Engineer: What is the target, and where does the binder sit?

Analyst: It is a UspA domain-containing protein from Chloroflexota. The site is mostly helical, a hydrophobic patch bordered by charged residues and loops. Every structure and binding effect here is predicted by computation, not measured in a laboratory.

Engineer: The target sequence is MPTILYPTRGGRSSYPNQDYVFTLAREQHADLLLLYVSNVEFLGMVSRAKVVDIETELDHMGEFLLAMAQERAQKAGVEAEILVRRGDFNEVLRQVIAEHAVDTLVLGAPSEETGLTTLEFLQSLSQNLATESGVHVHLIQDGNPIGVFAPQEGTPDA

The starting 92-residue minibinder is GKITLKELKRRVAKYVISKLVIEEGRVVSYFYSDGELELTEEDKKEVKELAEKYLKFLKENAKIVENSKNEKGKESLKHLIKRVKEILEKLK

Modelled complex:
């Protein structure tokens, strides 16, 4: 049974992307893994006891936010499992892909056109992830696919 | 320049709150230091306002999680509500 990995912070603004993922999971008859990554790297100068407290709170928020997404998935006829992990986003992705034999990774692009992230950067990152991890990557924005990337030297779909 | 430990802890508290609010919900995290972290009155007001918005968010969405079969989600909701109420009590 195929496995789709969808990292998300949950919440209402991701609902169009969640709906895309639910449709994909139904079409592929796939298991869905919802992933929340708690990253506290910005707290490097805070004592370790305080960092642990913050990580615990972020884990609880992740569990809550993804519990709501899981309910939405169930109503859409999709069985979803929740994963909450700590650490670097890219390293966690690679670990989860390997641990769960992930076939498809879905990444959400922000709907804002700020200078922090561009479509060209996200497309390149998506192709690199697809090739390095051996997974298909669906890059989506506001519920719409803006690229599908296969492992190897495949050309991304428009 | 050099900053004091108190100022560093204050900056971290404000940054964590701001980051959580940006990340798809109104989430407030206030870090309790066992008597070592003191917030300015301006910081207390900001934290209180964010905590009230976060509590409202949790309560408005609680039924979704409370009616689910996700036991971890239910326990996390209880924890988050309890923690926010504790923060609000300390800011009185």

What does Y15M+I64V do to the binder?

Analyst: It scores below the starting design, which remains the parent, the best design so far. Binder residue 15, in a loop, loses its packing on target Phe42. In helix 3, the smaller Val64 keeps target Met68 but loses Glu71. Either loss could matter.

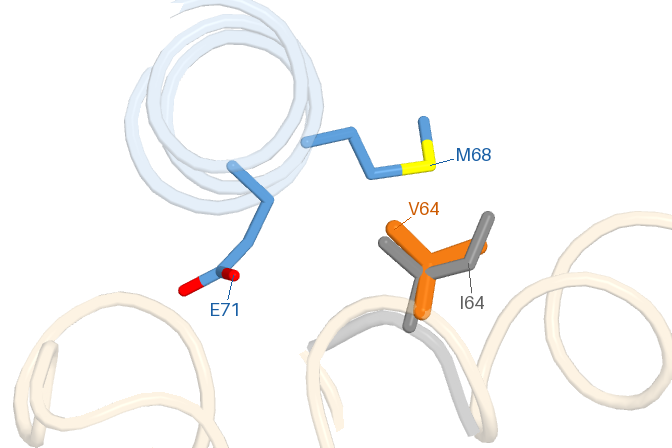
I64V beside target Met68 and Glu71, with the old side chain gray, the new one orange and target residues blue. Here and below, any dashes link polar atoms that lie close in one sampled model; only those that persist from model to model count as bonds in the text.

Engineer: And F57W, in helix 3?

Analyst: It is a better predicted binder and becomes the parent. Binder Phe57 lay against target Phe64 and Leu65; tryptophan also reaches Met68, so its broader ring probably covers more hydrophobic surface. The pose shifts, and binder Ser68 gains a hydrogen bond to target Glu71, and binder Lys72 a salt bridge to target Glu63.

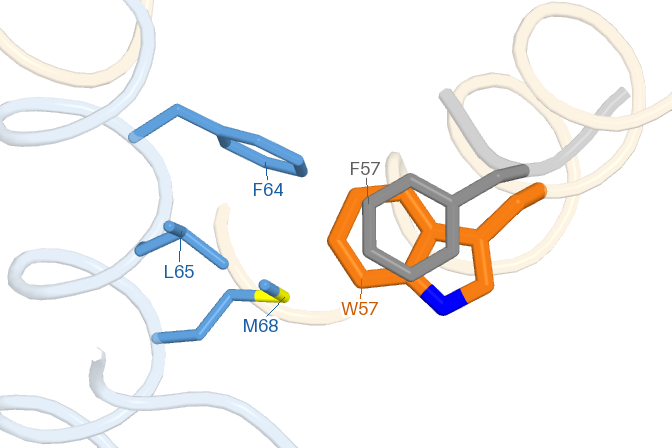
F57W with target Phe64, Leu65 and Met68.

Engineer: What about Y32N+V65Y?

Analyst: That scores far below the parent, with no reliable pose. Binder Tyr32 had rested on target Asp53 and Glu57, and binder Val65 on target Phe64, Ala67 and Met68. Lost packing at 32 or crowding at 65 could be responsible.

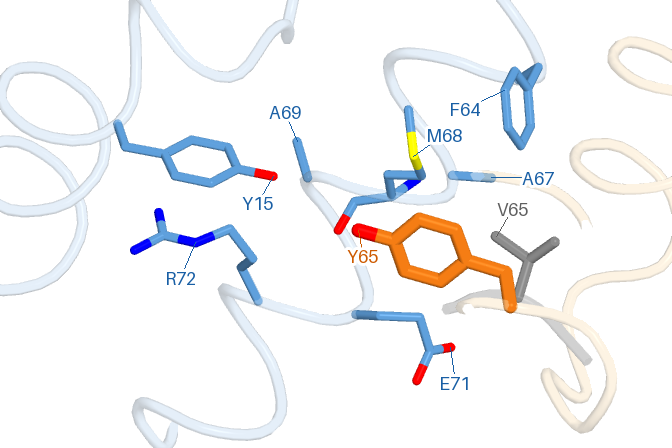
V65Y laid onto the parent's pose, near target Phe64, Ala67 and Met68.

Engineer: How does G73S fare, in helix 4?

Analyst: It is a much poorer predicted binder, and its placement becomes uncertain. Binder Gly73 only grazes target Glu63, Phe64 and Ala67. Having no side chain probably lets the helices approach closely, leaving no room even for serine.

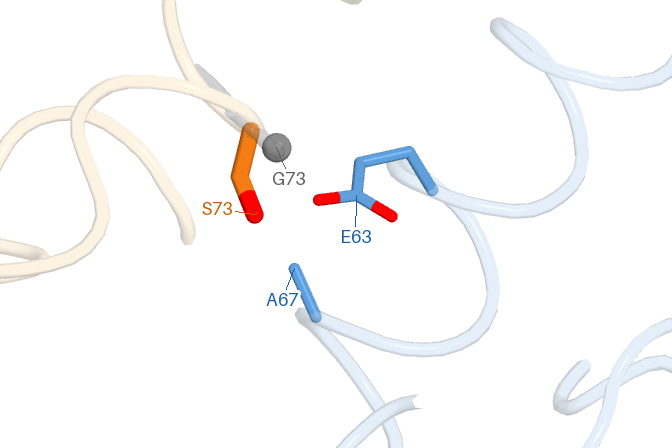
G73S with target Glu63 and Ala67.

Engineer: What comes of N61Y+L77G?

Analyst: The variant scores far below the parent. Binder Tyr61 keeps asparagine's contact with target Met68, adds Phe64 and hydrogen-bonds to Arg12. But glycine hardly reaches target Phe64, where binder Leu77 packed, and binder Ser68 loses target Glu71 as the pose moves. Removing leucine may leave a cavity, though neither mutation is isolated.

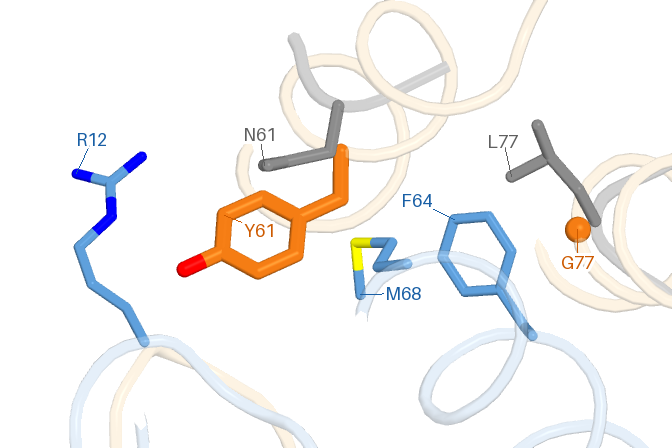
N61Y+L77G with target Arg12, Phe64 and Met68.

Engineer: And I3E+Y15L, both in loops?

Analyst: It scores level with the parent, which stays. Binder residue 3 has no lasting target contact either way. Leu15 gives up tyrosine's packing on target Phe42, suggesting that contact is dispensable in this parent.

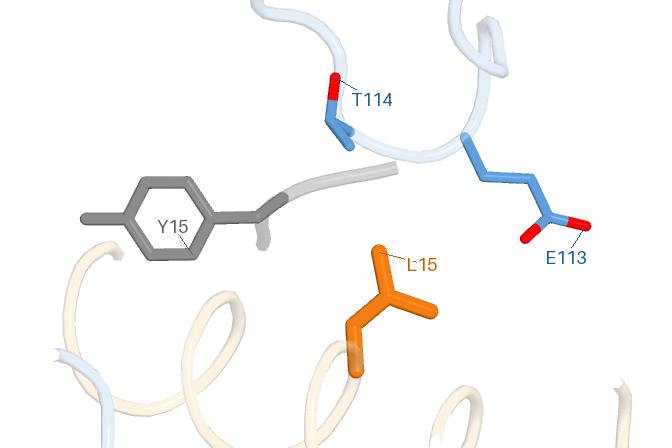
Y15L near target Glu113 and Thr114, with the old binder laid onto the new pose.

Engineer: What does R83I do, in helix 4?

Analyst: It makes a poorer predicted binder. Binder Arg83 forms a salt bridge with target Glu57, whereas isoleucine merely brushes it and the pose shifts. This acidic edge seems to favor a positive partner.

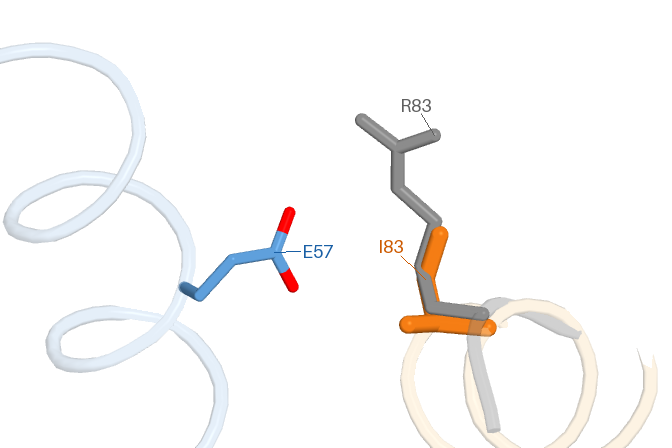
R83I with target Glu57.

Engineer: How about G1R+L80E?

Analyst: It scores far below the parent and has no dependable pose. Binder Gly1 had no stable contact, while Leu80, in helix 4, nestled against target His60, Met61 and Phe64. Burying a charge there is plausibly costly, although the pair cannot establish that.

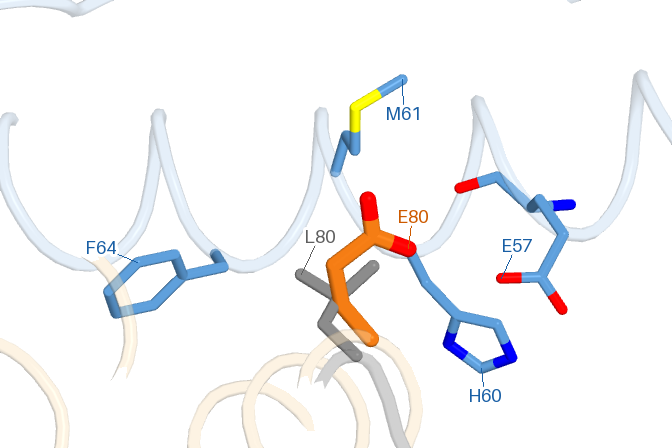
L80E laid onto the parent's pose, with target Glu57, His60, Met61 and Phe64.

Engineer: And W57F+G73Y?

Analyst: This is a far poorer predicted binder, with an unresolved placement. It undoes the binder tryptophan that spanned target Phe64, Leu65 and Met68, and puts a bulky ring where binder Gly73 approaches the target helix. Both could contribute.

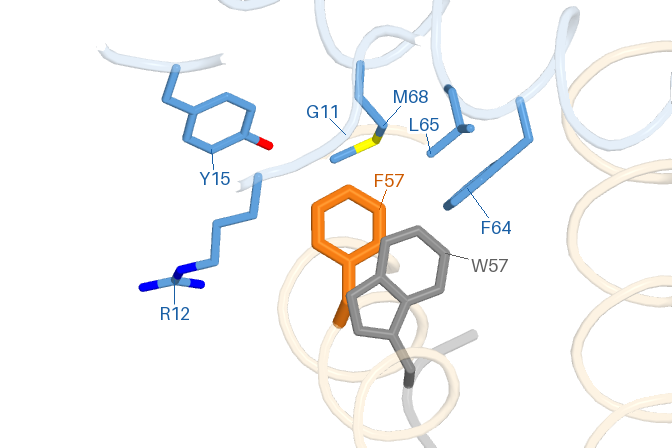
W57F with nearby target residues, including Phe64, Leu65 and Met68.

Engineer: What happens with S18H?

Analyst: It scores about the same as the parent, so it is not kept. The pose moves, but neither side chain at this binder loop position holds a target contact.

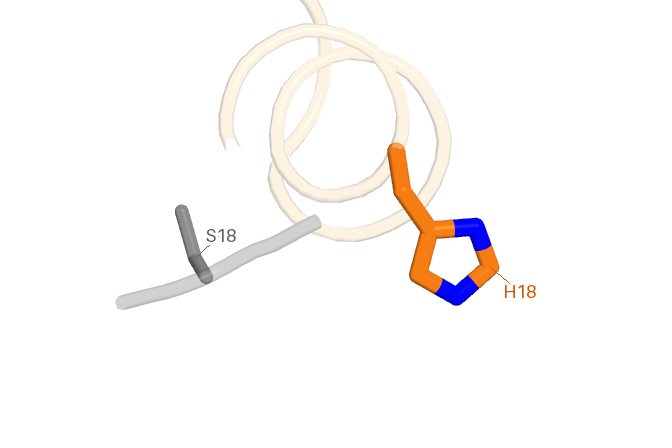
S18H with the old binder laid onto the new pose and no target residue close enough to draw.

Engineer: And V65T, in helix 3?

Analyst: It scores far below the parent, and no pose is convincing. Threonine is about valine's size but swaps a methyl for a hydroxyl. Binder Val65 sits against target Phe64, Ala67 and Met68, which offer that hydroxyl no good partner, so polarity is the likely problem.

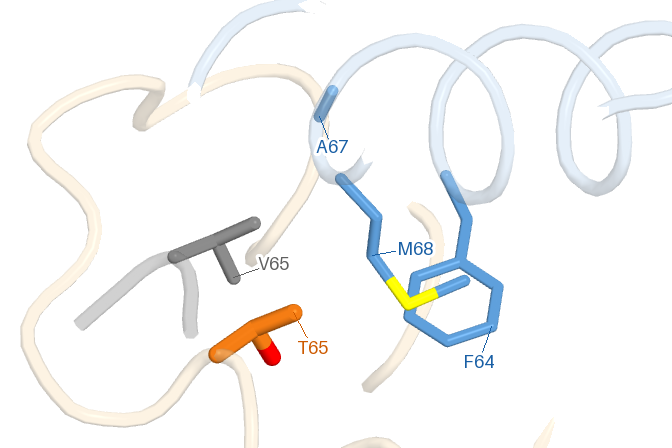
V65T with target Phe64, Ala67 and Met68.

Engineer: What about L20N+R26I?

Analyst: The pair scores above the parent and replaces it. Binder residue 20 has no lasting contact before or after. In helix 2, Arg26 had none either, but Ile26 packs against target Phe42 and Leu58, a natural hydrophobic match. In the shifted pose, binder Arg11 hydrogen-bonds to the backbone of target Leu43, and binder Ile22 meets target Met61 and Leu65. The gain belongs to the two mutations together.

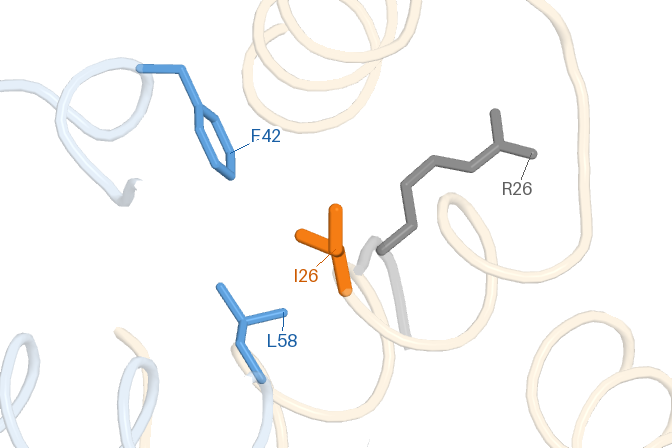
R26I with target Phe42 and Leu58.

Engineer: How does I22V compare, in helix 2?

Analyst: It scores on a par with the parent, which is retained. The shorter valine keeps target Met61 but loses Arg9 and Leu65. A new contact between binder Ser33 and target Lys50 may compensate.

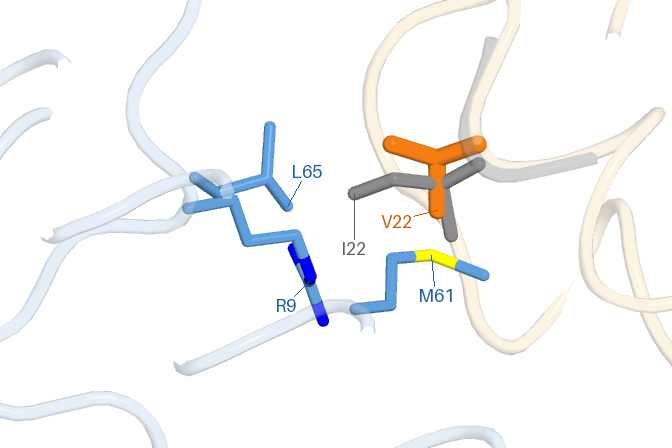
I22V with target Arg9, Met61 and Leu65.

Engineer: And R11W+G73L?

Analyst: It is a much poorer predicted binder, lacking a trustworthy pose. In helix 1, binder Arg11 had packed on target Phe42 and Leu43 and bonded to the latter's backbone. Leucine may also crowd the gap at binder position 73, so tryptophan's own effect is unclear.

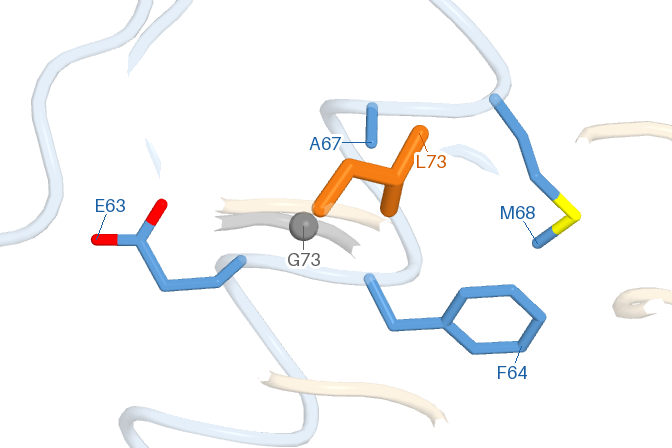
G73L laid onto the parent's pose, with target Glu63, Phe64, Ala67 and Met68.

Engineer: What does G73Q do alone?

Analyst: It scores far below the parent. Glutamine packs on target Ala67 and hydrogen-bonds to Gln70, but the pose shifts. Binder Val65 loses target Ala67 and Met68, and binder Ser68 loses its bond to target Glu71. Making room for the side chain apparently costs more than its contacts repay.

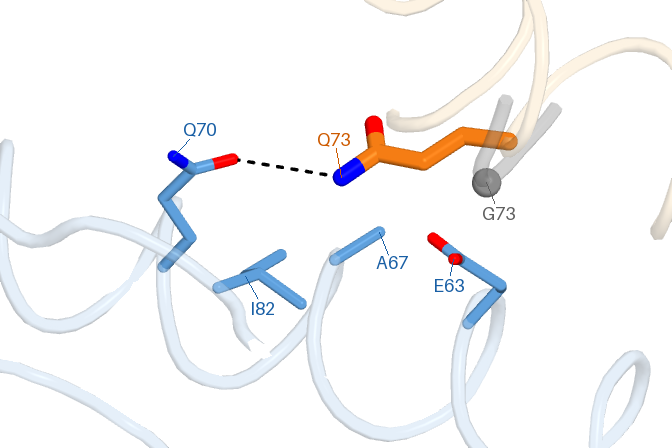
G73Q with target Glu63, Ala67, Gln70 and Ile82.

Engineer: And N70P, in the loop before helix 4?

Analyst: That is a poorer predicted binder. Binder Asn70 hydrogen-bonds to target Gln70, which proline's side chain cannot do. Binder Ser68 also stops packing on target Glu71, perhaps because proline constrains the loop.

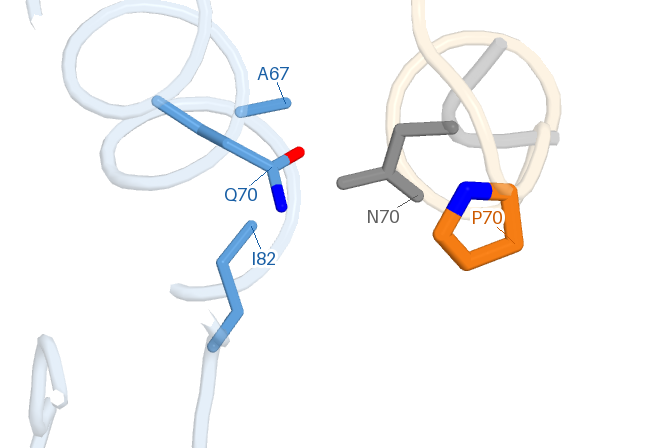
N70P with target Ala67, Gln70 and Ile82.

Engineer: What about I22M+I64K?

Analyst: It scores above the parent and is carried forward. Binder Met22 keeps target Arg9 and Leu65, trading Met61 for Tyr36. Binder Lys64 still packs on target Met68 and adds a hydrogen bond to target Tyr15, despite the like charge of nearby target Arg12. Longer, flexible side chains may suit these edges, though their shares cannot be separated.

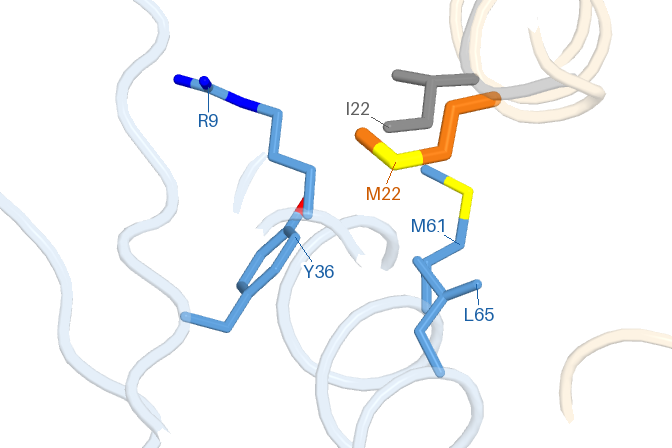
I22M with target Arg9, Tyr36, Met61 and Leu65.

Engineer: Which design is best overall?

Analyst: That last variant, combining F57W+L20N+R26I+I22M+I64K. It scores far above the start and has a confidently predicted interface.

Its sequence is GKITLKELKRRVAKYVISKNVMEEGIVVSYFYSDGELELTEEDKKEVKELAEKYLKWLKENAKKVENSKNEKGKESLKHLIKRVKEILEKLK

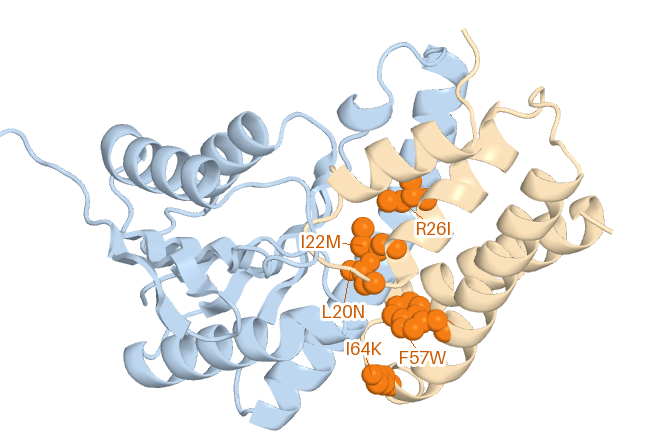
The final complex, with the target pale blue, the binder pale orange and the changed side chains as orange spheres.

Engineer: So what does this target want from a binder?

Analyst: The predictions favor nonpolar cover over target Met61, Phe64, Leu65 and Met68. On the binder, that means a broad aromatic at 57, a small hydrophobic residue at 65 and glycine at 73, with Leu77 and Leu80 completing the packing. Ile26 extends the cover to target Phe42 and Leu58, and Met22 and Lys64 fill out the edges, though these three are supported only as parts of pairs.

Around the rim, the predictions favor polar partners, notably binder Arg83 for target Glu57 and binder Asn70 for target Gln70. They argue against a side chain at binder position 73, a polar group at 65, proline at 70 and loss of the charge at 83. Less certainly, they also disfavor hollowing out 77 or charging 80.